The target was a DUF2267 domain-containing protein from Bacteria candidate phyla.

Target sequence: MRARQVYSRVAVEAELDTLEESRRATAAVLQALRDRLTPDEARQAAAQLPRELKELWAGGRPPMTRPLRLHRREFLERVRLDADLRSTVQAELVTDAVFAAMKEQISEGEADDIMAQLPRDLKTQWARA

Starting nanobody, numbered sequentially along the chain: QVQLVESGGGLVQAGGSLRLSCAASGRYFSRFIMGWFRQAPGKEREIVGAIGSKGGSTYYADSVRGRVTISRDYAQNTVYLQMNSLKPEDTAVYYCAALFDFRDYPDIDEEDILYWGQGTQVTVSS

Computed backbone of the complex, before any changes:
């Protein structure tokens, strides 16, 4: 799946209207997920992403040396703020869409490795996506 | 998260008519440009036509121009392909397709399709 298709999916499922909104929202979710994973797992996940999504993954805040301890509420609030979204409900929709799109890009083994590092509440959201 | 299910395919004699339906799951139907594609045996898949998310703009491939009509029903989350004056060369598997475009133009490329149906067979006998 190309980055353009990811942005279109995010726009549809999260009710965004512009490419810039969708790109920003995608970046926010990828970067929040990156910061929740160990550096080794973040590198393994990025290796499976197409170039444009890999660039979004690497952008934003400097990479963490240790995973942030983000539970679902803190994760969604970070996404909301970084993507300039109107509500946590919208952040949830964006997160669901980006997780689904990312799972289509990576192997089942990589998806399982990511899930294993997530707390129960985020694990549930990752799995349903 | 979006599923597209085609129906209405079958065997029809040349000169006949057939109406294909595509039911979309989910609440996003009104945001999609909807398209129909077909693939004849041994050939590459080709566009038949598309309809914008608002229903006012349509596109039809030259090979079917004047013989097909695409319409959509927002209450039933369904898009239709009405085919008239069918010819043996219309024999193909017909696929429903959905995409989102920020400008909502029905000038679509196969590479931009987000969701595909599994297809329905149309066979036109002489």
């Amino acid at each position: 799946m190309r980055a353009r298709q990811v942005y279109s999916r995010v726009a549809v499922e999260a009710e965004l209207d512009t490419l810039e909104e969708s790109r920003r929202a995608t970046a926010a979710v990828l970067q929040a997920l990156r910061d929740r994973l160990t550096p080794d797992e973040a590198r393994q996940a990025a290796a499976q992403l197409p170039r444009e999504l890999k660039e979004l993954w690497a952008g934003g805040r400097p990479p963490m040396t240790r995973p942030l301890r983000l539970h679902r509420r803190e994760f969604l609030e970070r996404v909301r703020l970084d993507a300039d979204l109107r509500s946590t409900v919208q952040a949830e929709l964006v997160t669901d869409a980006v997780f689904a799109a990312m799972k289509e890009q990576i192997s089942e083994g990589e998806a399982d490795d990511i899930m294993a590092q997530l707390p129960r509440d985020l694990k549930t959201q990752w799995a349903r996506a | 998260q979006v599923q597209l299910v085609e129906s209405g395919g079958g065997l029809v004699q040349a000169g006949g008519s057939l109406r294909l339906s595509c039911a979309a799951s989910g609440r996003y139907f009104s945001r999609f440009i909807m398209g129909w594609f077909r693939q004849a045996p041994g050939k590459e898949r080709e566009i038949v036509g598309a309809i914008g998310s608002k229903g006012g703009s349509t596109y039809y491939a030259d090979s079917v121009r004047g013989r097909v009509t695409i319409s959509r029903d927002y209450a039933q989350n369904t898009v239709y392909l009405q085919m008239n004056s069918l010819k043996p060369e219309d024999t193909a598997v017909y696929y429903c397709a959905a995409l989102f475009d920020f400008r909502d133009y029905p000038d679509i490329d196969e590479e931009d399709i987000l969701y595909w149906g599994q297809g329905t067979q149309v066979t036109v006998s002489s």

All structures and outcomes described here were computational predictions, not laboratory measurements.

## Mutant 1

Phe102→Ile/Tyr115→Trp altered the binder's CDR3. The starting design, which served as the reference, could not be placed reliably on the target, so neither residue had known partners. The predicted consequence was worse binding. The mutant was equally hard to place, leaving no structural explanation.

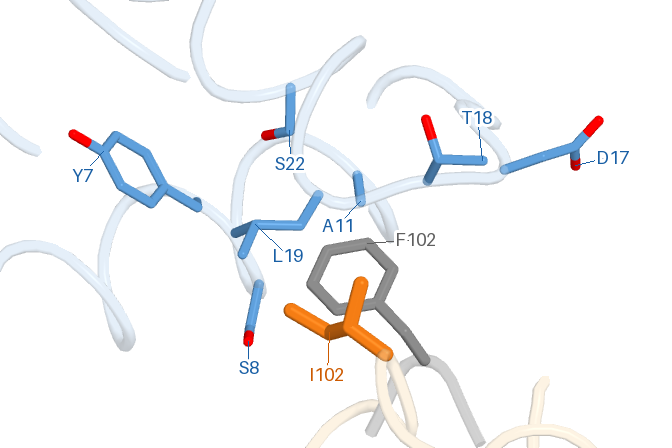
Phe102→Ile near target Tyr7, Ala11 and Leu19, with the old side chain gray, the new one orange and target residues blue. In every panel, a dashed line is a polar contact in that particular model; a bond that most other predictions lack is treated as absent in the text.

## Mutant 2

Glu111→Gln/Tyr115→Phe removed a charge and a hydroxyl from CDR3, at positions without established contacts. The mutant was predicted to roughly match the reference as a binder. Its placement remained uncertain, and it was not retained.

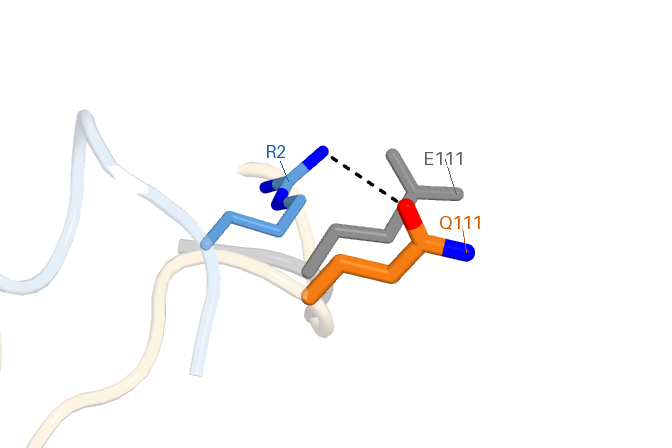
Glu111→Gln beside target Arg2.

## Mutant 3

Arg31→Gln/Phe32→Pro changed neighbouring CDR1 residues whose partners were likewise unknown. The pair hindered predicted binding. Proline restricts the backbone and glutamine lacks arginine's charge, but without a dependable model neither could be blamed.

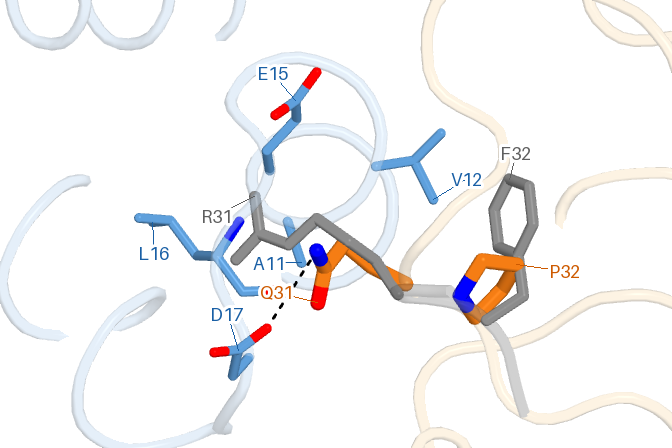
Arg31→Gln/Phe32→Pro near target Val12, Glu15 and Asp17, with the old binder laid onto the new pose.

## Mutant 4

Arg31→Met/Phe100→Tyr removed a CDR1 charge and added a CDR3 hydroxyl, again with no contacts to go on. Computed affinity went down. No clear binding mode emerged to explain the decline, although this mutant and the previous one had both given up Arg31.

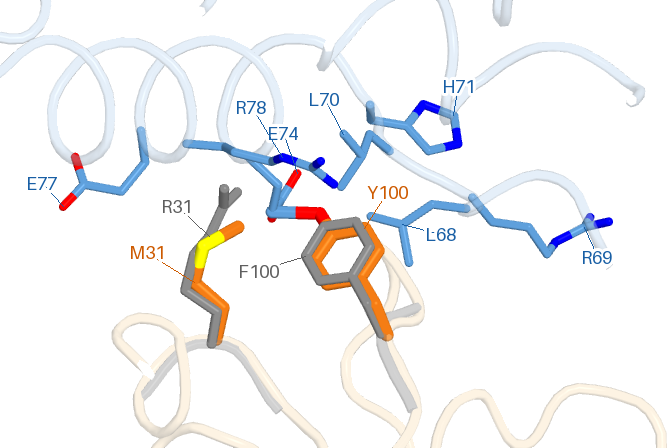
Arg31→Met/Phe100→Tyr near target Arg69, His71 and Glu74, with the old binder laid onto the new pose.

## Mutant 5

Tyr28→Phe took the hydroxyl from a CDR1 ring with no assigned partner. The mutant was expected to bind about as tightly as the reference. Its position was still unresolved, suggesting that removing the hydroxyl was not enough to settle the complex. The starting design remained the reference.

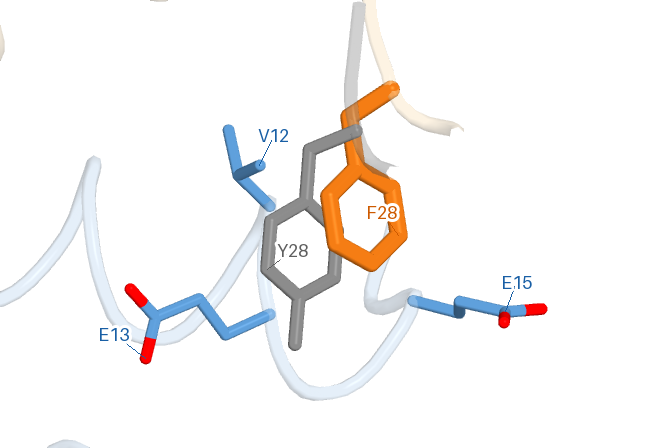
Tyr28→Phe near target Val12, Glu13 and Glu15.

## Mutant 6

Tyr28→His/Asp107→Ser changed one residue in CDR1 and one in CDR3, neither with known contacts. Predicted binding improved, and this mutant became the reference.

A credible complex now appeared. Binder His28 lay against Val12 and Glu13 of a target helix and formed a hydrogen bond to the Val12 backbone, while Ser107 had no consistent partner. A compact, polar ring plausibly suited this site, but the loss of charge at 107 could also have contributed.

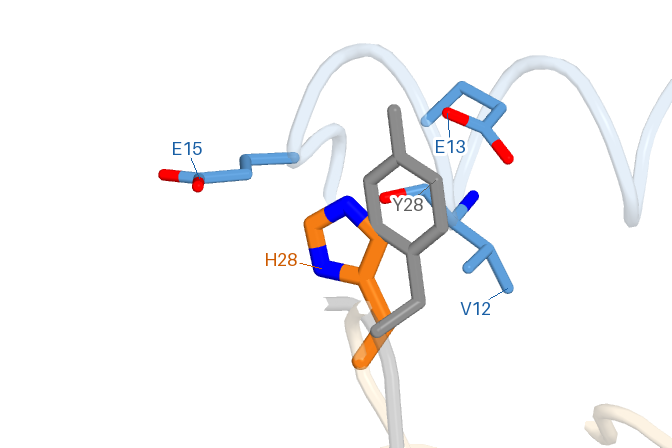
Tyr28→His near target Val12, Glu13 and Glu15.

## Mutant 7

Phe102→Ile/Arg103→Phe altered adjacent CDR3 residues. Phe102 had nestled among target Tyr7, Ala11, Asp17, Thr18, Leu19 and Ser22, whereas Arg103 had no persistent contact. The reference was predicted to be by far the better binder.

The mutant lost its defined placement. Branched isoleucine may have fitted poorly where a flat ring had spanned helix and loop, although the new phenylalanine at 103 could also have disturbed CDR3.

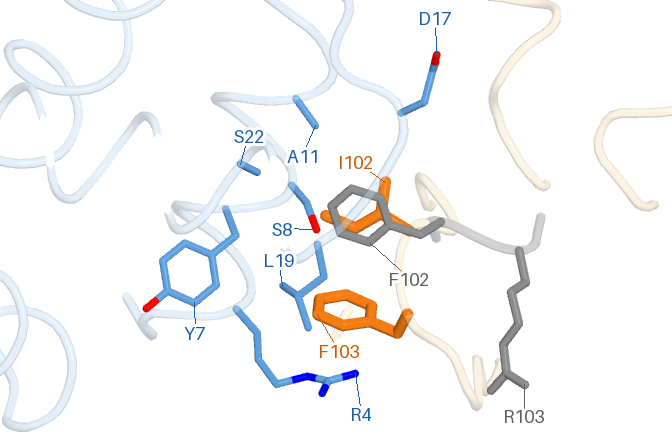
Phe102→Ile/Arg103→Phe near target Tyr7, Ala11, Asp17 and Leu19.

## Mutant 8

His28→Tyr/Phe102→Asn replaced the histidine at target Val12 and Glu13 together with the ring lying between target Tyr7, Ala11 and Leu19. The combination was unfavorable to predicted binding. No trustworthy complex remained. Both the histidine's hydrogen bond and the phenylalanine's nonpolar contact were probably compromised, but their costs could not be separated.

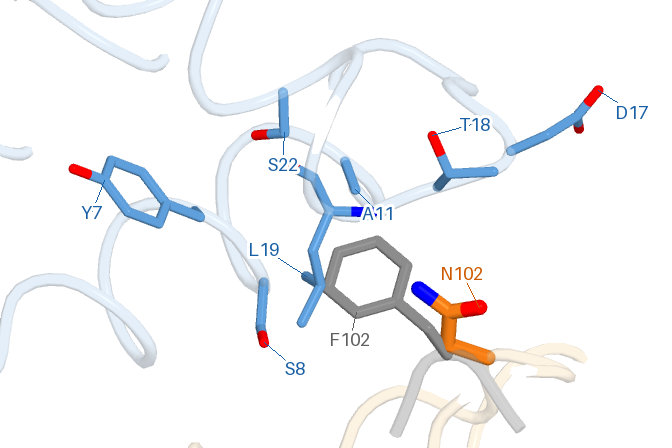
Phe102→Asn near target Tyr7, Ala11, Thr18 and Leu19.

## Mutant 9

Phe32→Tyr/Gly52→Ser added a hydroxyl to both CDR1 and CDR2. Phe32 had rested on target Val12, and Gly52 had no regular partner. Modelled affinity went up, and both mutations were carried into the new reference.

Tyr32 kept the Val12 contact, and Ser52 still did not engage the target. Binder Arg31 gained contact with Val12 but lost a salt bridge to Asp17, and Phe102 left target Ser22. CDR1 may have settled better around the valine, though these mixed changes did not clearly explain the gain.

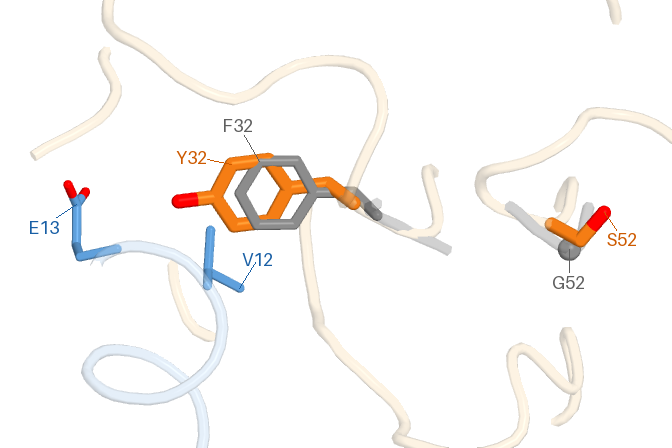
Phe32→Tyr/Gly52→Ser with target Val12 and Glu13.

## Mutant 10

His28→Tyr/Phe100→Gly replaced the histidine touching target Val12 and Glu13 and removed a CDR3 ring that covered target Ser8, Ala11 and Val12. The mutant was expected to bind much less tightly. It could no longer be positioned with confidence. Both mutations bordered Val12, but this comparison could not show whether one of them or their combination was responsible.

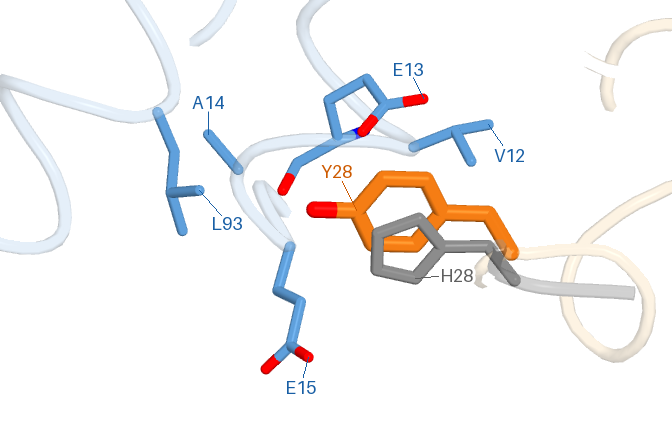
His28→Tyr near target Val12, Glu13 and Glu15, with the mutant laid onto the earlier design's pose.

## Mutant 11

Leu99→Ile changed the branching of a CDR3 residue that made no lasting contact with the target. Predicted binding held about level. Isoleucine also stayed clear of the target, as might be expected of a conservative exchange outside the interface, and the reference was kept.

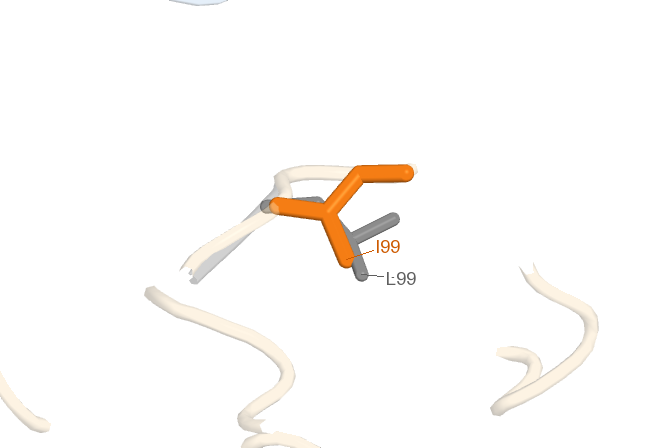
Leu99→Ile, with no target residue close enough to be drawn.

## Mutant 12

Tyr32→Ile/Phe102→Ser removed two aromatic rings, the first from target Val12 and the second from target Ala11, Asp17, Thr18 and Leu19. The mutant roughly equalled the reference in predicted binding and did not replace it.

Ile32 still met Val12, but Ser102 only grazed Asp17, Thr18 and Leu19, and the binder shifted. His28 lost its contacts, and Arg31 lost its hydrogen bond to the Ala11 backbone. Meanwhile, Arg31 formed a salt bridge with target Asp17, which Phe100 also reached. These new interactions may have compensated, so the ring at 102 was not indispensable in every arrangement.

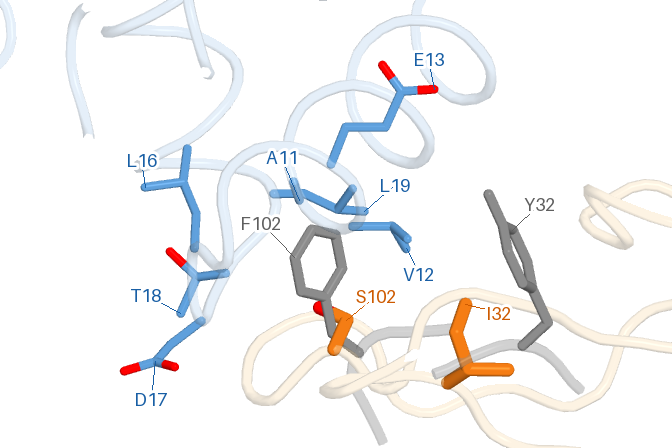
Tyr32→Ile/Phe102→Ser near target Val12, Asp17, Thr18 and Leu19.

## Mutant 13

Asp112→Ala/Leu114→Tyr changed the later part of CDR3. Asp112 had formed salt bridges with target Arg2 and Arg4, and Leu114 had lain along target Gln5, Ser8 and Arg9. The pair severely hindered predicted binding.

The model no longer found a convincing placement. Alanine could not pair with the arginines, and tyrosine may have been too bulky against the helix. Either could have accounted for the loss.

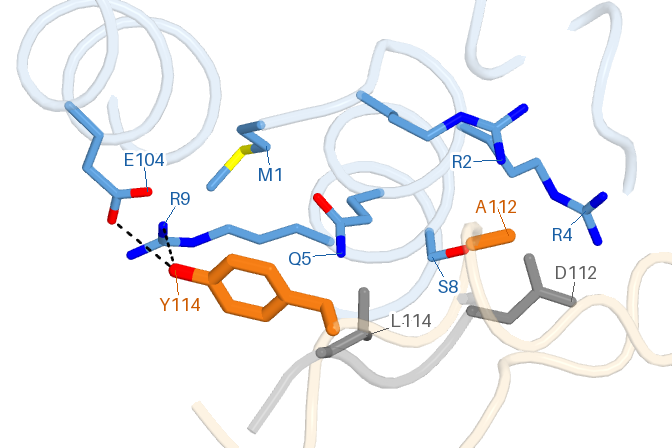
Asp112→Ala/Leu114→Tyr near target Arg2, Arg4, Gln5, Ser8 and Arg9.

## Mutant 14

Phe102→Leu/Asp112→Glu made two conservative substitutions, one at the ring contacting target Ala11 and Asp17 to Leu19, the other at the acid paired with target Arg2 and Arg4. Computed affinity fell sharply, and the binding mode became uncertain. Since hydrophobicity and charge were preserved, shape or reach probably mattered at one or both positions.

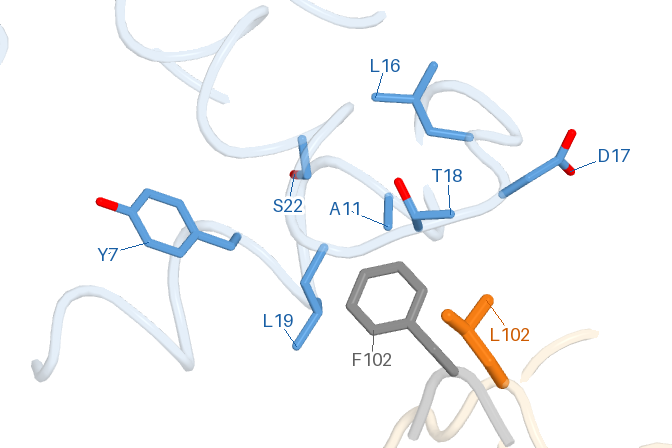
Phe102→Leu near target Ala11, Asp17, Thr18 and Leu19.

## Mutant 15

Arg31→Lys/Phe102→Gly altered both CDR1 and CDR3. Arg31 had hydrogen-bonded to the backbone of target Ala11, Val12 and Leu16 while touching Val12 and Glu15, and Phe102 had covered the adjoining patch. The mutant was expected to bind far more weakly.

No reliable complex was obtained. Lysine kept the charge but lacked arginine's broad array of hydrogen-bond donors, and glycine offered no side chain, so two neighbouring anchors may have weakened together.

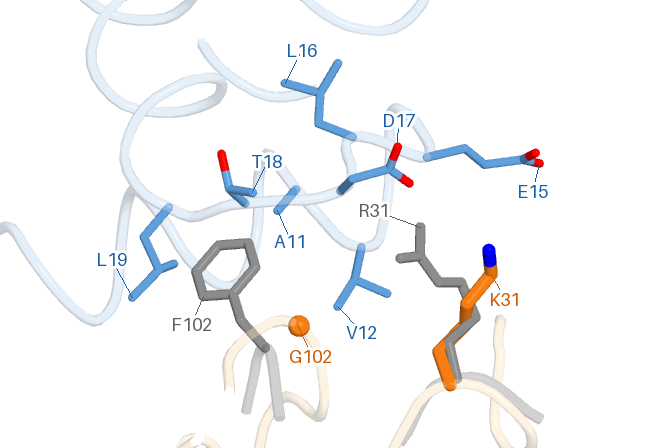
Arg31→Lys/Phe102→Gly near target Ala11, Val12, Glu15, Leu16 and Leu19.

## Mutant 16

Phe102→Ile/Tyr115→Phe replaced the ring at target Ala11 and Asp17 to Leu19 and removed the hydroxyl from a tyrosine touching target Arg9. Predicted binding worsened greatly, and the placement was lost. Isoleucine at 102 was the likelier cause, since every mutant carrying it had fared worse, whereas Tyr115→Phe had appeared in the neutral mutant 2. That earlier comparison, however, involved poorly defined complexes.

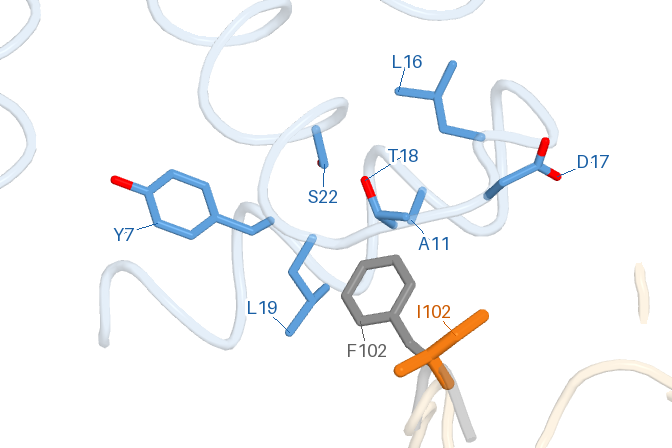
Phe102→Ile near target Ala11, Asp17, Thr18 and Leu19.

## Mutant 17

His28→Tyr alone restored the starting residue where histidine had touched target Val12 and Glu13. The reference was predicted to remain the better binder.

Tyrosine reached the same residues, so the contacts did not explain the difference, though the smaller ring may have fitted more comfortably. This comparison isolated a preference for histidine, which probably contributed to the outcomes of mutants 6, 8 and 10.

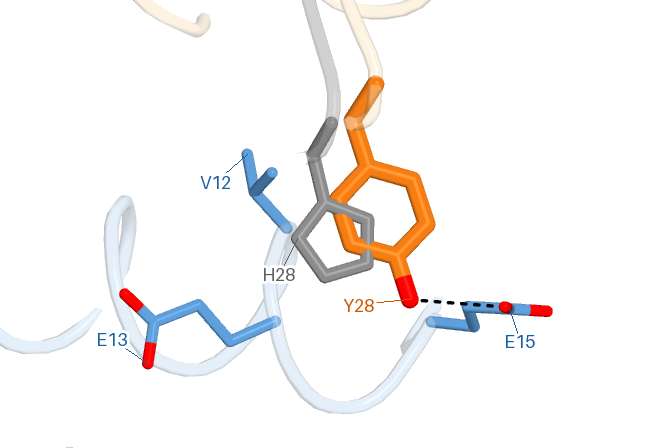
His28→Tyr near target Val12, Glu13 and Glu15.

## Mutant 18

Phe100→Gly alone removed the side chain that had lain over target Ser8, Ala11 and Val12. The mutation helped predicted binding and was retained.

The Gly100 backbone formed a hydrogen bond to target Ser8. Binder Phe102 gained Tyr7 and Ser8, and Arg31 formed a salt bridge with Glu15, while giving up hydrogen bonds to the Ala11 and Leu16 backbone. His28 also lost some contact with Glu13. Removing the ring probably let CDR3 approach the helix more closely. Glycine had accompanied a large predicted loss alongside Tyr28 in mutant 10, so its benefit appeared to depend on His28.

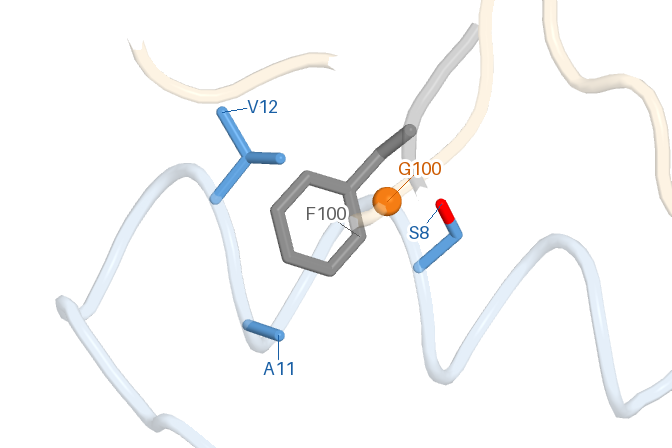
Phe100→Gly near target Ser8, Ala11 and Val12.

## The final design and the target's preferences

Mutant 18 was the best design overall, carrying Tyr28→His/Phe32→Tyr/Gly52→Ser/Phe100→Gly/Asp107→Ser. Its predicted binding was far better than that of the start, although the interface was modelled with only moderate confidence.

Final sequence: QVQLVESGGGLVQAGGSLRLSCAASGRHFSRYIMGWFRQAPGKEREIVGAISSKGGSTYYADSVRGRVTISRDYAQNTVYLQMNSLKPEDTAVYYCAALGDFRDYPSIDEEDILYWGQGTQVTVSS

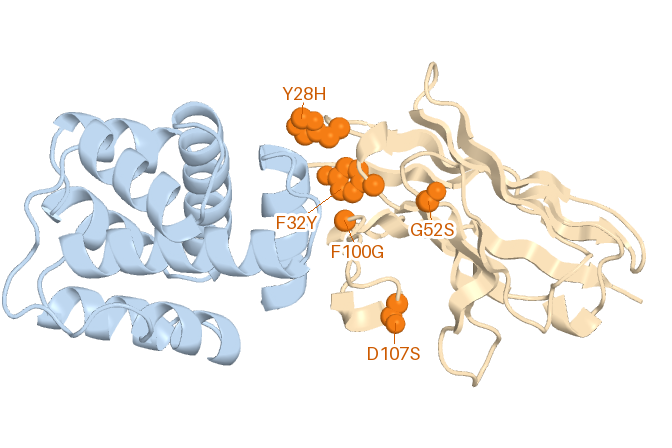
The final complex, with the target pale blue, the binder pale orange and side chains differing from the start as orange spheres.

The predictions favored a binder that lay along the target's N-terminal helix and the following loop. In CDR1, His28, Arg31 and Tyr32 surrounded target Val12. Positive charge complemented the nearby acids, with binder Arg27 paired to Glu13 and Arg31 to Glu15, while His28 also hydrogen-bonded to Glu13.

In CDR3, the predictions favored glycine at 100, with its backbone against target Ser8, and phenylalanine at 102, among target Tyr7, Ser8, Ala11, Thr18, Leu19 and Ser22. Asp112 supplied a short acidic partner for target Arg4, and Leu114 an aliphatic surface against Gln5, Ser8 and Arg9. Further hydrogen bonds joined the backbones of binder Arg103 and target Asp17, binder Asp104 to the Leu19 and Glu20 backbone, Tyr105 to Arg4, and the Ile113 backbone to Gln5, although their individual value was not tested.

The clearest residues to avoid were tyrosine at 28 and, with His28 present, phenylalanine at 100. Replacing Arg31, Phe102, Asp112 or Leu114 was also generally disfavored, even by chemically similar residues where these were tried, but that evidence came only from paired mutations, and serine at 102 was tolerated when the binder shifted.